User: The target is the methanogenesis regulatory histidine kinase FilI from Methanothrix harundinacea: RDRLLSASAAASYSLLVNYDIDQIIIDVLQLLGEAVEADRAYIFENQTVDGEVLMSQRYEWTKGEVEPQINNPVLQSLPYHPDSSTFYEIISRGRPYVGLVKDLPESERAYLAPQGIVSILIVPIFVEDRLWGFIGFDDCHRERFWSNGEISVLQVAAGSIGGAFIR

The starting nanobody, numbered sequentially along its chain, is: DVQLVESGGGLVQPGGSLRLSCAASGFTFSRYAVGWFRQAPGKEREFIGAISTSGGSTYYAVSEKGRFTISRDNSKNTLYLQMNSLRPEDTAVYYCAASRLWTDYYDYDYWGQGTLVTVSS

The predicted pose of the binder on its target:
């Protein structure tokens, strides 16, 4: 969609020319979230503790009345459960994760459904061939199908975000 | 021995209708989203649409413009494509495919061998 392509280009440019990464990332999430008509857009960062990879939410944009999750402690140092998680298997290989929350395994539904999420898209962010984290988009109202065209553009945007974190 | 076997293809006149079936075996059908693709001679494979694991949601590519209906019957491990108002440009090999994910982004995990649909006078 032309609107999403324009938003991705603007986001990539902003990431190149600005050095206040915390504020520019929030602006980028708003641009992308509005372009795909999402209810939330967010970034998680990975950390490794005692050999275990954990994810923590670092940035969030929400549309209007949608309840923010940025201060939700359940979303800090959250394990991936790699032995039983389709999510980790997919994103660790550089692939986007997408689906309807009702169709997901119970382990993932348990923390997605209380956030009011109906449809989810996750695009991994790699930095120097390492899974740094991911950008995510929630639809809290619709059983939304995420098309190849949308995902492909968002993958380019995720690469630009990863580039900004390299410095 | 995962199998997806399409049937119901054939020759049909413009304006006609055809119903394709896809029989699945060797995997847990109800845990997969399933969809239809087609490939016309000399063209890239084209996504037609998909239906969620439970059958509660469907997605159709914009180009089909309401002429096609996707359904599934999990008790029979079968996916269907109802095609109406067929046109010569619908001539293609039609494939069913299964994926763990609700999207057209990925190569699907399992693919049928295809069934030929020819729309011609």
């Amino acid at each position: 969609r032309d609107r999403l392509l324009s938003a991705s280009a603007a986001a990539s440019y902003s990431l190149l020319v600005n050095y206040d990464i915390d504020q520019i990332i929030i602006d980028v999430l708003q641009l992308l979230g509005e372009a795909v008509e999402a209810d939330r857009a967010y970034i998680f960062e990975n950390q490794t503790v005692d050999g275990e990879v954990l994810m923590s939410q670092r940035y969030e944009w929400t549309k209007g009345e949608v309840e923010p999750q940025i201060n939700n402690p359940v979303l800090q140092s959250l394990p991936y459960h790699p032995d039983s998680s389709t999510f980790y298997e997919i994103i660790s290989r550089g692939r986007p994760y997408v689906g309807l929350v009702k169709d997901l395994p119970e382990s993932e539904r348990a923390y997605l459904a209380p956030q009011g999420i109906v449809s989810i898209l996750i695009v991994p962010i790699f930095v120097e061939d390492r899974l740094w984290g991911f950008i995510g988009f929630d639809d809290c109202h619709r059983e939304r199908f995420w098309s190849n065209g949308e995902i492909s553009v968002l993958q380019v945007a995720a690469g630009s975000i990863g580039g900004a974190f390299i410095r | 021995d995962v199998q997806l076997v399409e049937s119901g293809g054939g020759l049909v006149q413009p304006g006609g209708s055809l119903r394709l079936s896809c029989a699945a075996s060797g995997f847990t059908f109800s845990r997969y989203a399933v969809g239809w693709f087609r490939q016309a001679p000399g063209k890239e494979r084209e996504f037609i649409g998909a239906i969620s694991t439970s059958g509660g949601s469907t997605y159709y590519a914009v180009s089909e413009k309401g002429r096609f209906t996707i359904s599934r019957d999990n008790s029979k491990n079968t996916l269907y494509l109802q095609m109406n108002s067929l046109r010569p440009e619908d001539t293609a090999v039609y494939y069913c495919a299964a994926s763990r994910l609700w999207t057209d982004y990925y190569d699907y995990d399992y693919w049928g061998q295809g069934t030929l649909v020819t729309v011609s006078s």

Advisor: All structures and binding effects here come from computed models of the complex, not from measurements.

User: Is binding to the target diminished in the V34M/V62D/L101Y variant?

Advisor: No, predicted binding is enhanced, and this becomes the baseline. In CDR3, L101 rests against target I90 and V98, whereas Y101 only grazes them. Framework D62 gains a faint contact with target R1, perhaps through charge attraction, and binder position 34 has no lasting contact either way. These contacts do not clearly explain the gain, and no single mutation can take the credit.

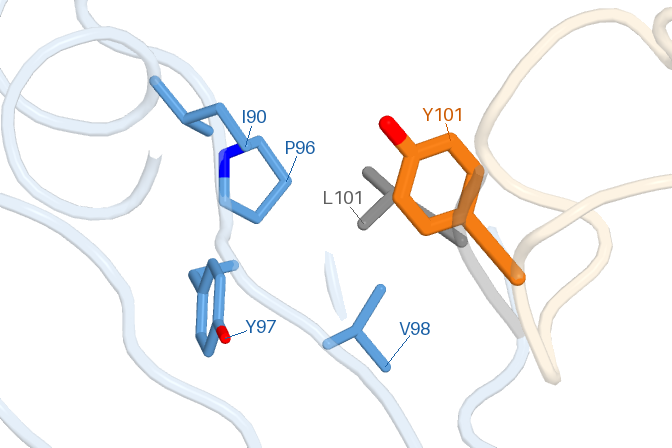
L101Y is shown by target I90, P96, Y97 and V98, with the old side chain gray, the new one orange and target residues blue. These views use one predicted model apiece and draw its polar contacts as dashes; only those that persist from model to model count as bonds in the text.

User: Which binds more tightly, R31K/R100K/D107E or the baseline?

Advisor: Neither; they look equivalent in the models, so the baseline stays. Each mutation preserves charge, and none of these residues engages the target before or after.

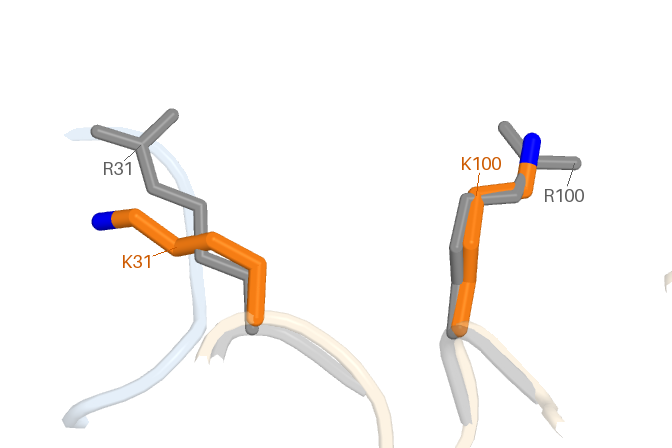
R31K and R100K are shown, with no target residue near enough to draw.

User: What happens to binding when the binder carries T53D?

Advisor: It is predicted to deteriorate, so T53 stays. This CDR2 threonine lies against target D103 and hydrogen-bonds to it. Aspartate forms a salt bridge with target K102 instead, but brings negative charge close to target D103 and E143. Binder S54 and S57 also lose their hydrogen bonds to target K102 and E143, respectively. Repulsion and lost bonds plausibly outweigh the new bridge.

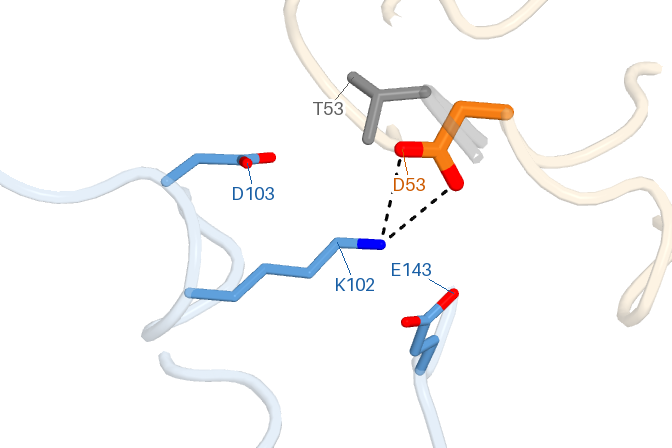
T53D is shown with target K102, D103 and E143.

User: Does A33H impair binding?

Advisor: No, it improves predicted binding and joins the baseline. In CDR1, A33 makes no stable contact, while the longer, polar histidine hydrogen-bonds to target D103. Binder T53 gives up that partner and S54 loses its bond to target K102, but binder Y106 gains one to the backbone of target V98. Histidine may be the better placed partner for this carboxylate.

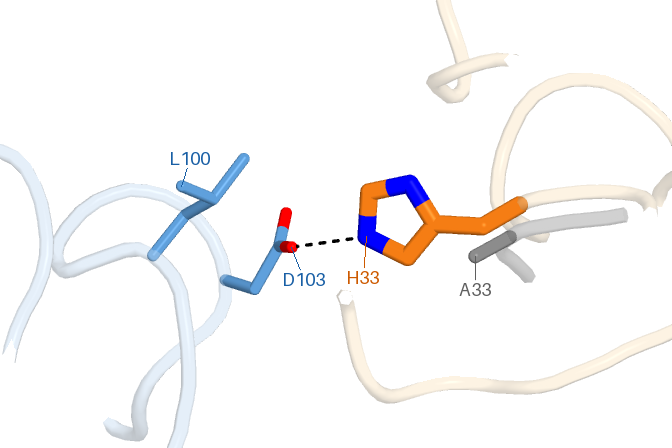
A33H is shown with target L100 and D103.

User: Does H33R/Y59L/R100H bind more tightly or more loosely than the baseline?

Advisor: Far more loosely, by prediction, and it is dropped. In the baseline, H33 bonds to target D103, R100 brushes that same residue, and Y59 lies against target F145 and S147. The variant cannot be placed reliably on the target, so its contacts are unknown. Losing the histidine bond or the aromatic packing could contribute.

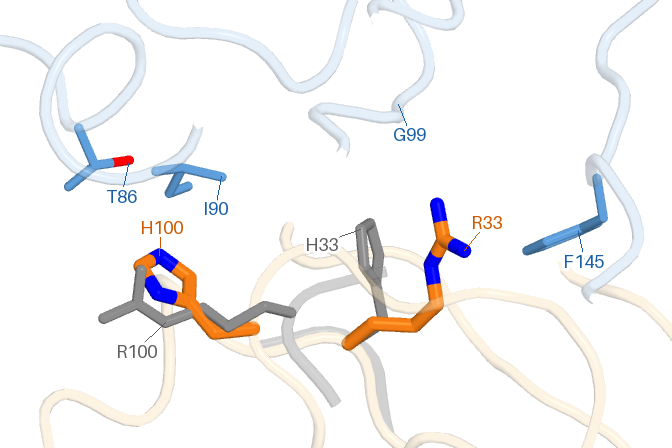
H33R and R100H are shown with target T86, I90, G99 and F145, the old binder overlaid on the new pose.

User: Does R100Y/D107E give the target a stronger partner?

Advisor: No, a slightly weaker one in the models, so the baseline holds. Where R100 grazes target D103, Y100 hydrogen-bonds to its backbone, while binder position 107 stays out of contact. However, binder Y106 loses its bond to the backbone of target V98, which may offset the gain.

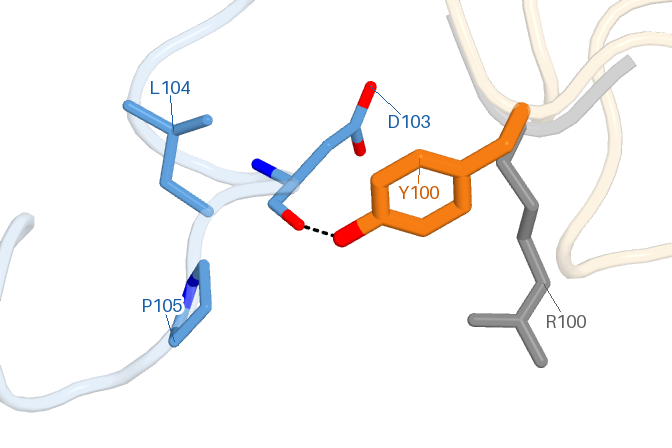
R100Y is shown with target D103, L104 and P105.

User: Is binding diminished with H33A/D107E?

Advisor: Yes, predicted binding is diminished, and H33 stays. Alanine removes the histidine's bond to target D103, and E107 adds no contact. Binder T53 and S54 recover their bonds to target D103 and K102, while Y106 loses its bond to target V98. This reverses the changes seen with A33H, pointing to the missing histidine as the likely cause.

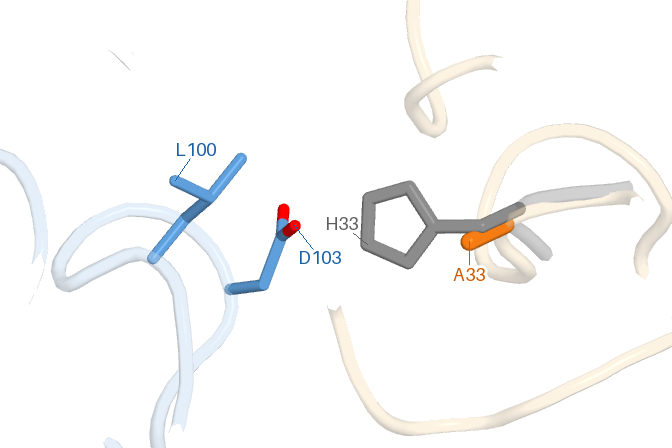
H33A is shown with target L100 and D103.

User: Compare H33A/S54D/G55S with the baseline: which binds more tightly?

Advisor: The baseline is predicted to, and it is retained. Two previously unengaged CDR2 positions find partners: D54 forms a salt bridge with target K102, and S55 hydrogen-bonds to target K102 and E143. Binder S52 and T53 add bonds too. Yet the bonds from binder H33 to target D103 and from Y106 to target V98 disappear, and the new polar network apparently fails to compensate.

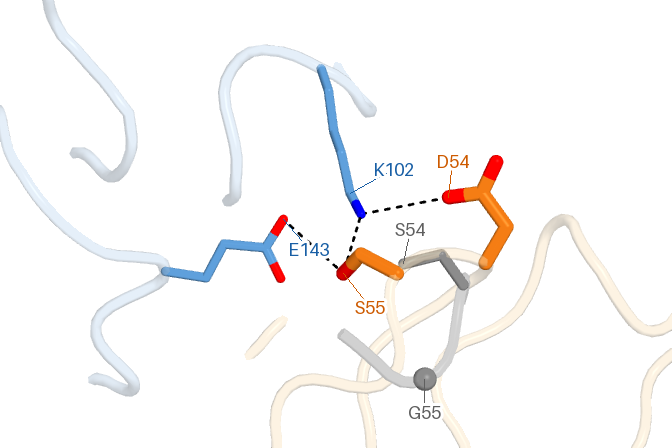
G55S and S54D are shown with target K102 and E143, the old binder overlaid on the new pose.

User: What happens to binding with R31S/T53D/R100K/D107E?

Advisor: It is expected to improve, and all four mutations enter the baseline. Binder T53 only skims target K102, whereas D53 forms a salt bridge with it, though still near the like charge of target D103. K100 grazes target D103 as arginine does, and binder positions 31 and 107 remain unengaged.

Unlike in the earlier T53D variant, H33 now holds target D103, so replacing threonine costs no hydrogen bond, and D53 is not close to target E143. That may let the bridge pay off, although the other mutations could contribute.

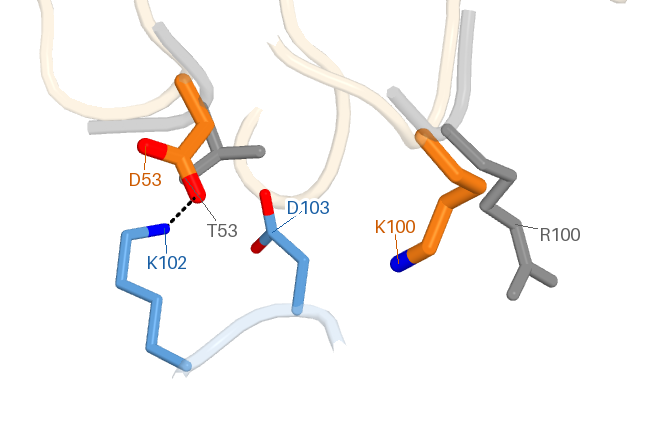
T53D and R100K are shown with target K102 and D103.

User: Does S31R/S99T impair binding?

Advisor: No, modelled binding is left intact, with no gain to carry forward. Neither position has a lasting target contact before or after. Binder W102 stops resting against target E143, at no evident cost.

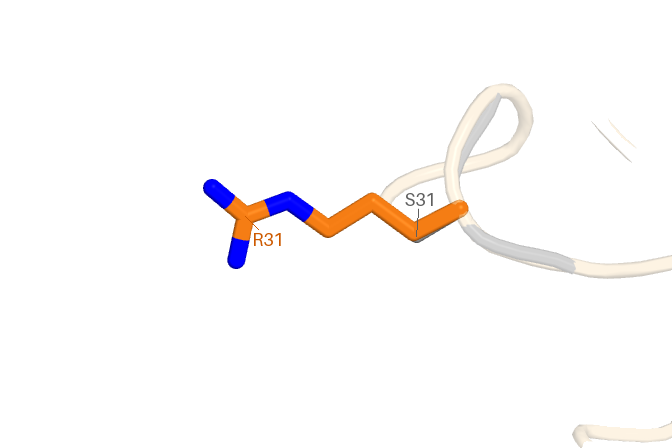
S31R is shown, with no target residue near enough to draw.

User: Does S31R/S54R bind more tightly or more loosely than the baseline?

Advisor: Neither; it is predicted to bind about as well, and the baseline stands. Like the serines they replace, both arginines lack a stable partner on the target.

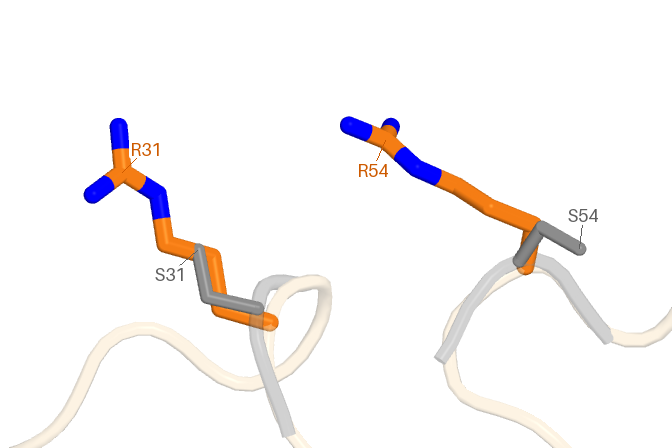
S54R and S31R are shown, with no target residue within drawing range.

User: Does S31R/A50V/D62V make a stronger partner?

Advisor: No, a weaker one by prediction, and it is set aside. Binder A50 and V50 both sit against target F145, but branched valine may crowd the ring. D62V removes the faint contact with target R1, and binder W102 loses its packing against target E143. Since R31 makes no contact and is tolerated in other variants, A50V or D62V is the likelier cause.

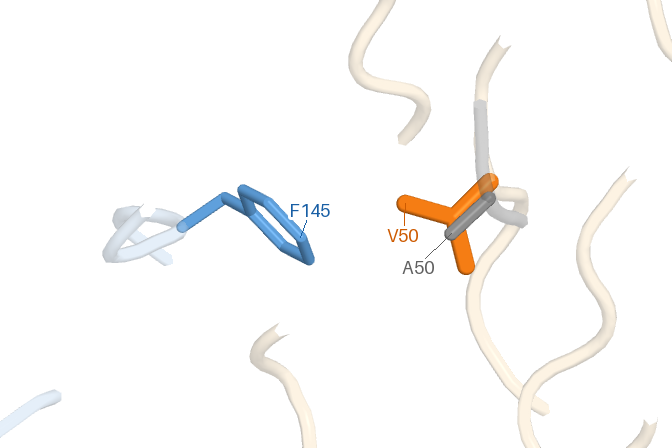
A50V is shown with target F145.

User: Is binding diminished with S31D?

Advisor: No, computed binding is undiminished but no better, so S31 stays. Neither side chain engages the target, which fits this position's apparent indifference to charge.

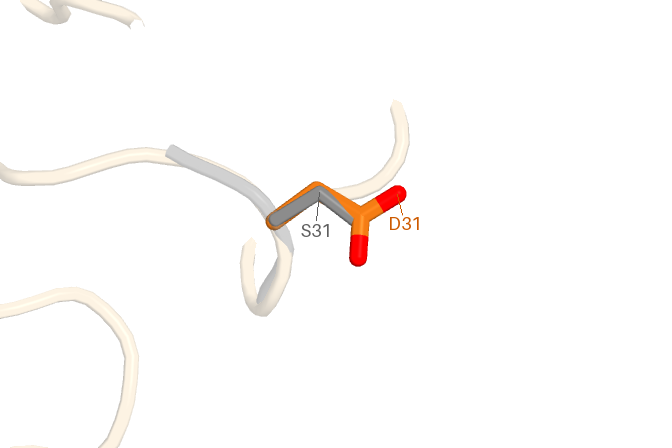
S31D is shown, with no target residue near enough to draw.

User: Which binds more tightly, Y106M or the baseline?

Advisor: The baseline does, slightly, in the predictions, so Y106 stays. This CDR3 tyrosine lies against target V98 and hydrogen-bonds to the backbone of target P96 and V98. Methionine only brushes target R95 and V98. Binder Y105 gains packing against target Q155, which may soften the loss.

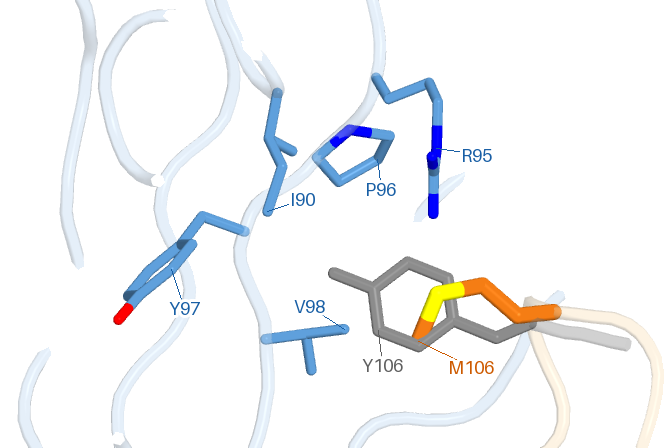
Y106M is shown with target I90, R95, P96, Y97 and V98.

User: Which design is best overall?

Advisor: The one carrying R31S/A33H/V34M/T53D/V62D/R100K/L101Y/D107E, which has a confidently modelled interface and is predicted to bind far better than the start: DVQLVESGGGLVQPGGSLRLSCAASGFTFSSYHMGWFRQAPGKEREFIGAISDSGGSTYYADSEKGRFTISRDNSKNTLYLQMNSLRPEDTAVYYCAASKYWTDYYEYDYWGQGTLVTVSS

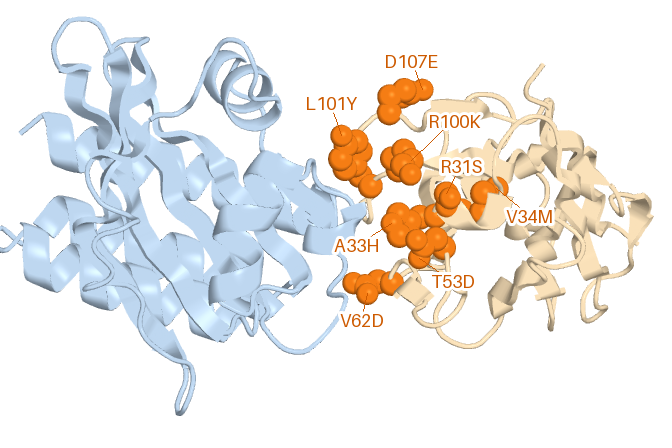
The whole final complex is shown with the target pale blue, the binder pale orange and side chains that differ from the start as orange spheres.

User: What does this target want from a binder?

Advisor: The predictions favor aromatic packing combined with hydrogen bonds to the target's backbone. Binder W102, T103, D104 and Y106 bond to the backbone at target E143, W146, N148 and the P96 and V98 pair, respectively, while Y105 covers target P96, N148 and I151. Binder F47, A50, Y59 and W102 surround target F145. Of these binder positions, only 106 is varied alone, with tyrosine slightly preferred to methionine.

At the charged patch, the models favor binder H33 for target D103 and, alongside it, probably D53 for target K102. Binder position 31 tolerates either charge. The predictions argue against removing H33 or introducing D53 without it and, less certainly, against enlarging A50 or giving up Y59 or D62.